# Shaping a minibinder for a PNKP phosphatase domain

A protein surface that mixes exposed hydrophobic side chains, charged loops and open backbone poses a chemical problem: a binder must cover the oily parts without stranding polar groups away from water. The target here, a polynucleotide kinase (PNKP) phosphatase domain-containing protein, presents such a surface to a 79-residue minibinder. All structures and outcomes below are computed predictions, not measurements.

Target sequence: MTTSTAVIVDVDGTLCDVTTALHHLTGPRRNFHAFHEATAQCPPNPHVLDWCHQRHAEGHTVIVVTARKYQHETLTVDWLDRHMPVPYVGPLMRGDFDDRNDNLVKRAILRIITGEMGYRVVAAIDDRPRVIALWRSLDIPTTVVYRHDWPASGENYDPTDIPGAST

Starting binder: MPASKEEARELSEAWRRYMDYINANILKIGRRFAKEKKGRDLDLAEAKELVYDGDARPEFVEFLKKHPIPSFTPFRRRR

Predicted complex (target, then binder):
Amino acid sequence: MTTSTAVIVDVDGTLCDVTTALHHLTGPRRNFHAFHEATAQCPPNPHVLDWCHQRHAEGHTVIVVTARKYQHETLTVDWLDRHMPVPYVGPLMRGDFDDRNDNLVKRAILRIITGEMGYRVVAAIDDRPRVIALWRSLDIPTTVVYRHDWPASGENYDPTDIPGAST
Amino acid sequence: MPASKEEARELSEAWRRYMDYINANILKIGRRFAKEKKGRDLDLAEAKELVYDGDARPEFVEFLKKHPIPSFTPFRRRR
Repeated sequence: MTTSTAVIVDVDGTLCDVTTALHHLTGPRRNFHAFHEATAQCPPNPHVLDWCHQRHAEGHTVIVVTARKYQHETLTVDWLDRHMPVPYVGPLMRGDFDDRNDNLVKRAILRIITGEMGYRVVAAIDDRPRVIALWRSLDIPTTVVYRHDWPASGENYDPTDIPGAST
Repeated sequence: MPASKEEARELSEAWRRYMDYINANILKIGRRFAKEKKGRDLDLAEAKELVYDGDARPEFVEFLKKHPIPSFTPFRRRR
């Protein structure tokens, strides 16, 4: 019995405190490119780094799973390499043409993690209500990072909302 | 036991190879779509604009369903 265990950790709003970048997403002219570029300068959330360290000390592989499009891979890797306190797999990112809701993207990534990579996922940490609901529906205990400052969507402050079902 | 630093890097590189494969195939299909849509060969920048950011993106997504990308799964872990 040698099944390896893993945990899933999110980037934006979870590992990365994106507060100083959010102004690029407010107002009528949202600039997602500028947002992602600004995240390179954003600090980590220390309690999420501690969470990753603790899960790794318990023997679990830390897997970074993000809804960021692959075109942002370099800035994301650079950020993770500066801040992650333990070895990590990823980031496992969405394709540039994958316009599905975040929870559907992460469900597809999970299938690869548990299938081809052969991990049993024992915990997750995330700030997005739809993603938290997804993990919990699959019996993955999920730690919530609460955020009140995501513009327009409301998703990052209401972990009981499961809007992905409408699509 | 957690993955070693080297094992983690190998899996991360496999994901990168998977994403690069997907993007390369989508771009080939995108140039084909752009040629059919516009009746002429478009350069890469014109084709990207048409399928990534243009009004034709929904039509391109339907075109992709008719031109599926071949399977490629480089993620297998060795024990």

Each mutant is built on and compared with the reference, the best design so far.

## The first helix

The first mutant changes binder K to L at position 5 and R to K at position 16. K5 rests against target P87, and R16 forms a salt bridge with target E73. The predicted effect on binding is neutral, so neither is kept. L5 still meets P87 and K16 retains the salt bridge, which may explain the tie. Elsewhere, binder Y18 gains contact with target I112, while binder W15 loses its hydrogen bond to the backbone of target M93.

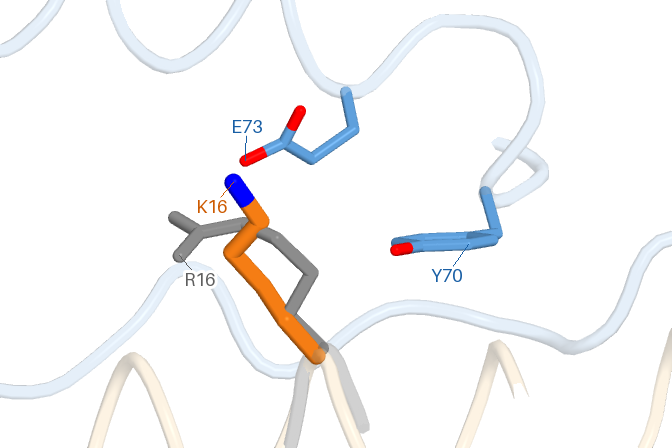
R to K at position 16, with the old side chain gray, the new one orange, and target Y70 and E73 blue. Dashes in these pictures mark polar contacts in a single prediction; only those that persist from model to model count as bonds in the text.

## Loops away from the target

Next comes R to L at position 40, where the arginine has no stable target partner. This mutant is predicted to perform better and becomes the reference. L40 has no partner either. Binder Y18 gains contact with target I112, but it also does so in the preceding tie, so the contacts leave the gain unexplained.

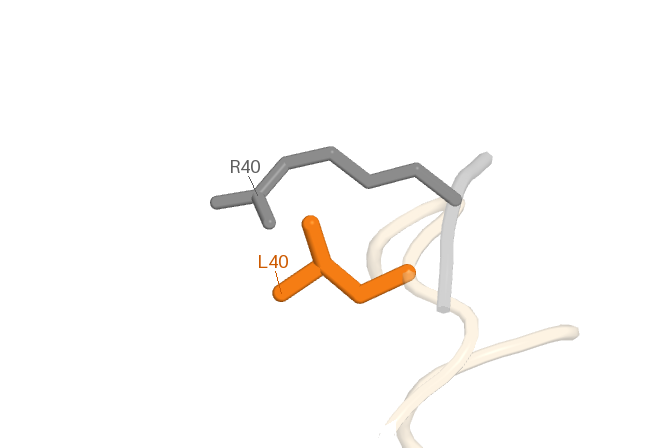
R to L at position 40, with no target residue close enough to draw.

Changing H to Q at position 67 replaces another loop residue without lasting target contact. The mutant is predicted to bind less favorably than the reference and is dropped. Q67 also stays off the target, and the contacts offer no reason for the loss.

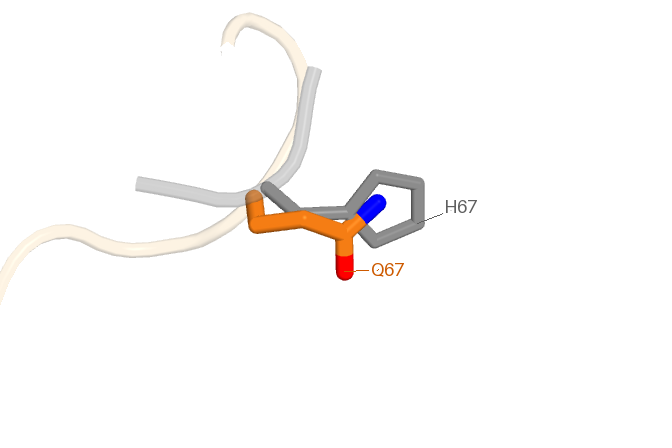
H to Q at position 67, with no target residue nearby.

## The helical face and neighboring loops

The next mutant pairs L to V at position 11 with V to R at position 51. L11 lies against target V89 and Y119, and V51 against target F97. The pair is expected to reduce affinity and is discarded. V11 touches V89 and target M117, while R51 only grazes F97. Binder R57 also loses F97 and binder Y52 loses target D96, although binder W15 and R78 gain contacts. A disturbed hydrophobic cover around F97 is a plausible cause, but neither substitution is tested alone.

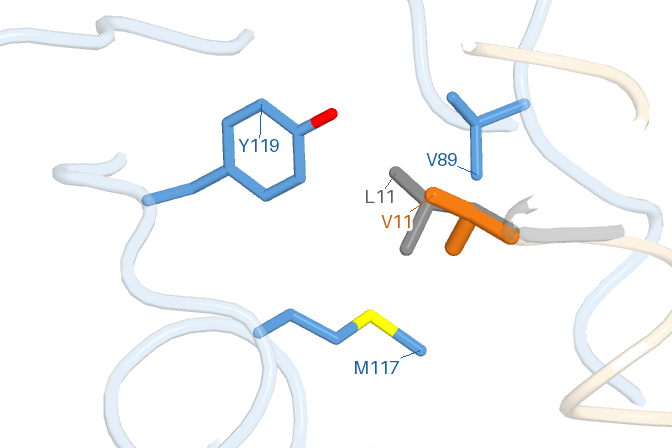
L to V at position 11, with target V89, M117 and Y119.

Binder D55 sits in a loop without engaging the target. With D to E at position 55, the modelled binder appears to hold just as tightly, and the reference stands. The longer acid finds no partner.

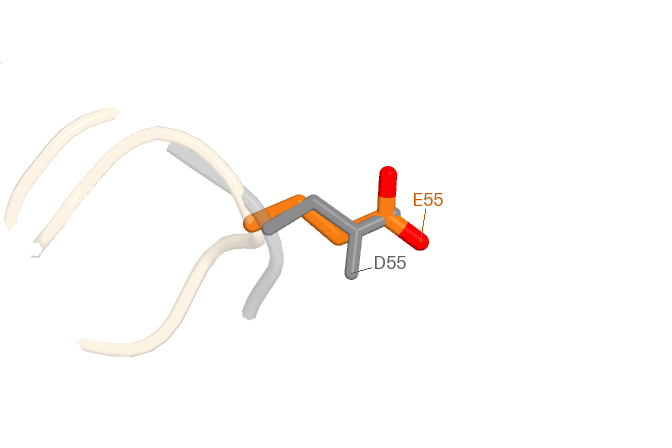
D to E at position 55, with no target residue in range.

In the tail, R to N at position 78 removes a charge that has no persistent target contact. The computed effect is neutral, so R78 stays. The asparagine is similarly unengaged.

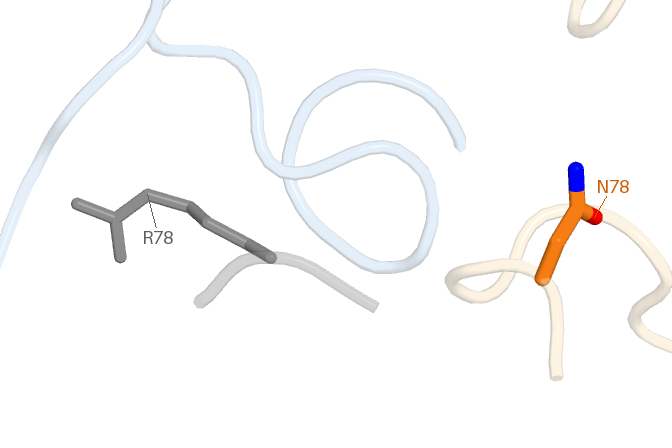
R to N at position 78, with the old binder overlaid on the new pose and no target residue nearby.

Back in the first helix, A to L at position 8 accompanies S to E at position 12. A8 touches target V89, and S12 hydrogen-bonds to the backbone of target G90. This mutant is predicted to perform worse and is set aside. L8 reaches target P87 as well as V89, but E12 loses the hydrogen bond and scarcely meets G90. Binder K5 loses P87, and binder W15 loses target I109 and its bond to M93, though it now leans on that methionine. Larger side chains may fit poorly this close to the target surface, but either substitution could be responsible.

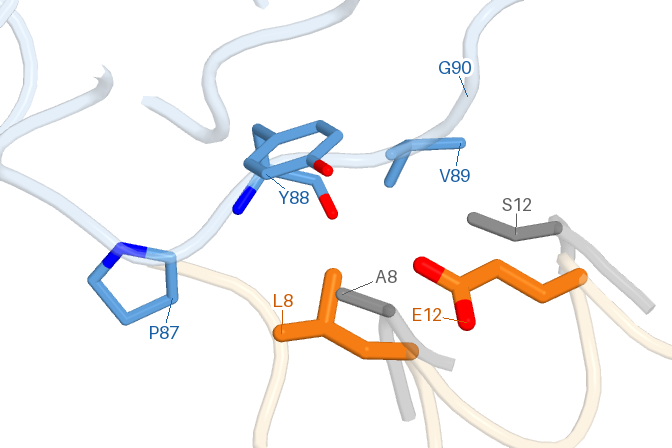
A to L at position 8 and S to E at position 12, with target P87, Y88, V89 and G90.

## Around the rim

Changing T to Y at position 73 enlarges a residue that touches target E116. The modelled complex is as favorable as the reference, which is retained. Y73 reaches target I112 as well as E116, evidently to little benefit.

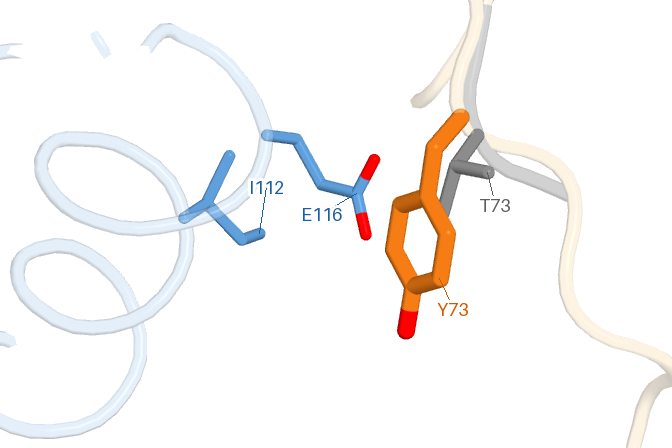
T to Y at position 73, with target I112 and E116.

Binder P2 nestles against target H56 and G59. Incorporating P to N at position 2 is predicted to leave affinity about the same, so proline stays. N2 hydrogen-bonds to both residues and also touches target H60. Such bonds may merely replace those made with water.

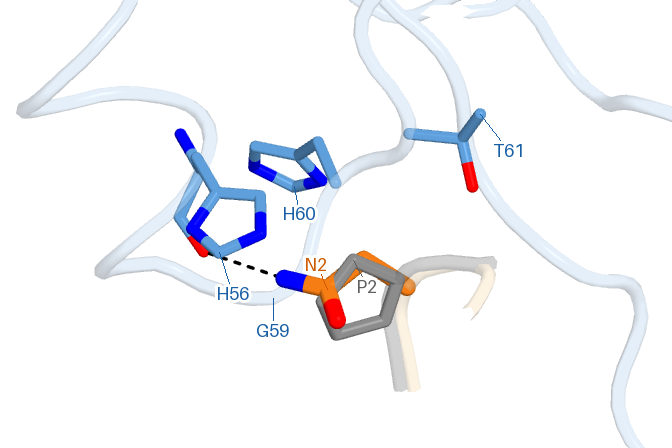
P to N at position 2, with target H56, G59, H60 and T61.

Binder M19 lies on target Y70. With M to W at position 19, predicted binding appears just as tight, and the substitution is not adopted. W19 keeps Y70 and adds target G95. Losses may offset this: the W15 bond to M93 disappears, as does the packing of binder Y18 on I112 and binder D20 on Y70.

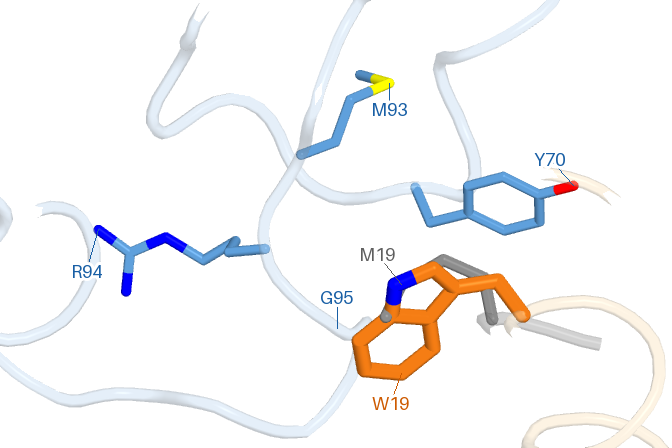
M to W at position 19, with target Y70, M93, R94 and G95.

Another mutant combines S to K at position 71 with T to S at position 73. S71 has no regular partner, while T73 touches target E116. The predicted effect is neutral, and neither is carried forward. K71 stays free and S73 hydrogen-bonds to E116, perhaps balancing the loss of the bond from binder W15 to M93.

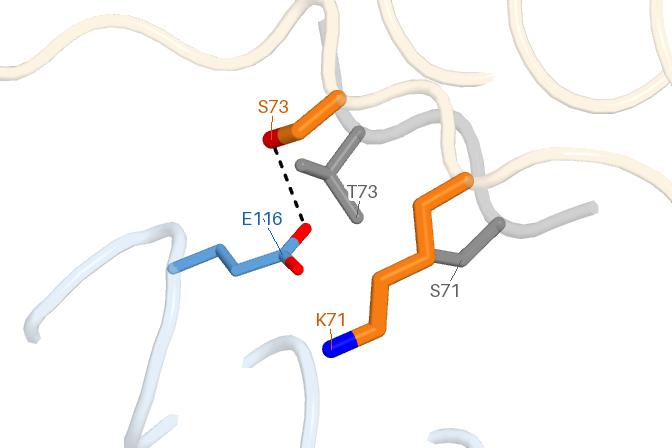
S to K at position 71 and T to S at position 73, with target E116.

## The target loop at D96 and F97

Now N to L at position 23 joins V to I at position 51. N23 hydrogen-bonds to target D96, and V51 contacts target F97. The mutant is predicted to perform better and becomes the reference. L23 only brushes D96, I51 keeps the F97 contact, and binder W15 loses its bond to M93. Isoleucine may cover the aromatic ring more fully, and leucine favors a helix more than asparagine does, but their contributions cannot be separated.

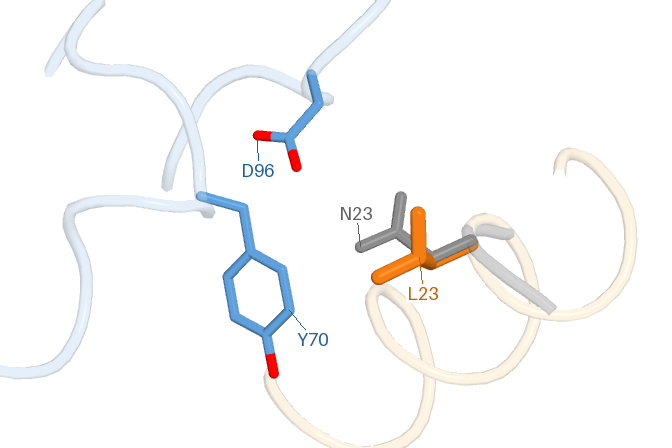
N to L at position 23, with target Y70 and D96.

## The binder's periphery

In the second helix, E to K at position 49 reverses a charge with no steady target partner. The mutant is predicted to bind as favorably as the reference, so E49 remains. K49 also lacks a partner, which probably explains the tolerance.

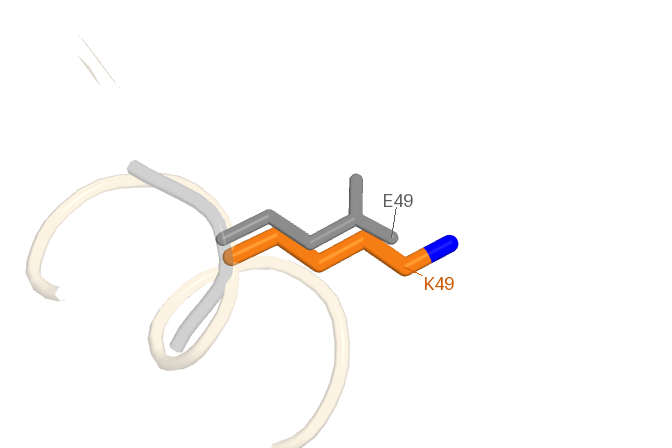
E to K at position 49, with no target residue close by.

Binder S4 skims target P87. Incorporating S to T at position 4 is not expected to alter affinity, and serine is kept. T4 touches P87 just as lightly, so the extra methyl group seems to add little.

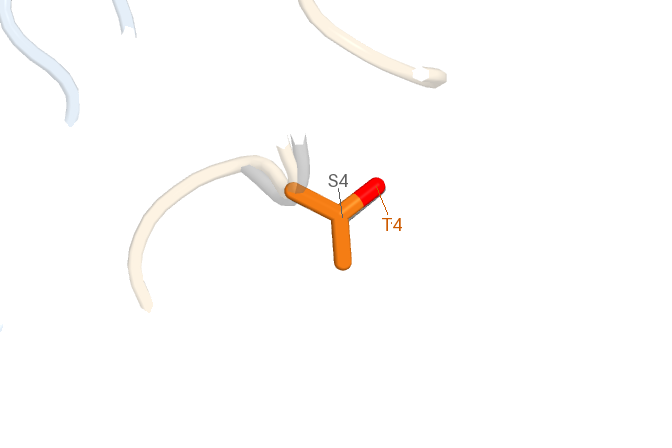
S to T at position 4, with no target residue close enough to draw.

Binder F72 makes no sustained contact with the target. With F to Y at position 72, computed binding appears equally tight, leaving the reference unchanged. The added hydroxyl finds no target partner.

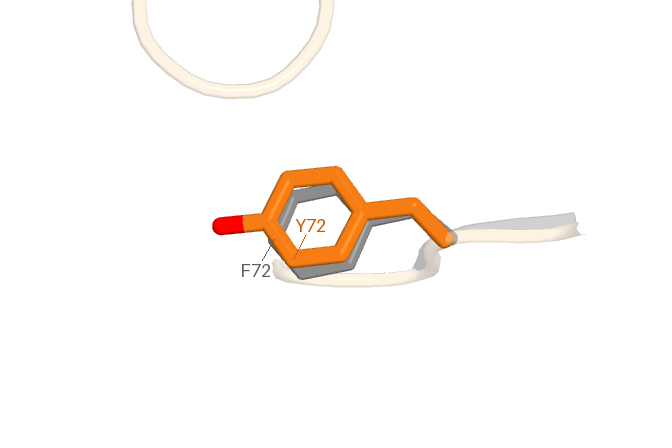
F to Y at position 72, with no target residue nearby.

## The whole interface

The best design carries R to L at position 40, N to L at position 23 and V to I at position 51. Its predicted binding is far better than that of the starting binder, and its interface is modelled with confidence.

Final binder: MPASKEEARELSEAWRRYMDYILANILKIGRRFAKEKKGLDLDLAEAKELIYDGDARPEFVEFLKKHPIPSFTPFRRRR

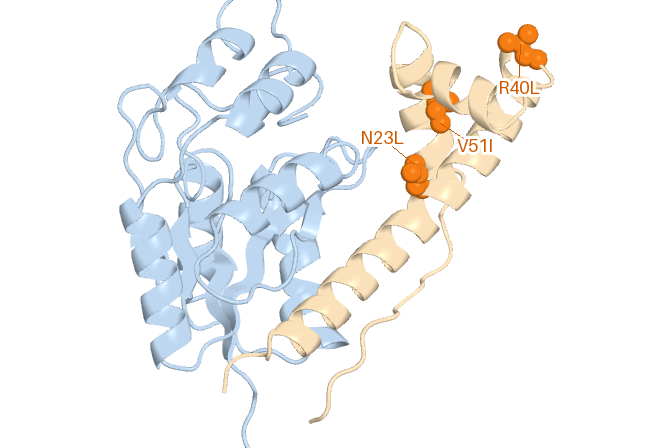
The final complex, with the target pale blue, the binder pale orange and side chains that differ from the start as orange spheres.

The predictions favor a largely hydrophobic face. Binder A8 and L11 cover target V89, W15 lies on target L92, I109 and I112, and F75 meets target I112 and M117. Binder I26, I51, Y52 and F60 surround target F97 with aliphatic and aromatic side chains. Polar links join binder S12 to the target G90 backbone, R16 to target E73, D20 to target Y70 and R57 to target D99. Many of these roles rest on the modelled structure alone.

The predictions also favor leucine at binder position 40, and leucine at 23 together with isoleucine at 51. They argue against enlarging positions 8 and 12 to leucine and glutamate together, pairing a shorter residue at 11 with arginine at 51, and placing glutamine at 67. Extra contacts at positions 2, 19 and 73 bring no clear predicted gain.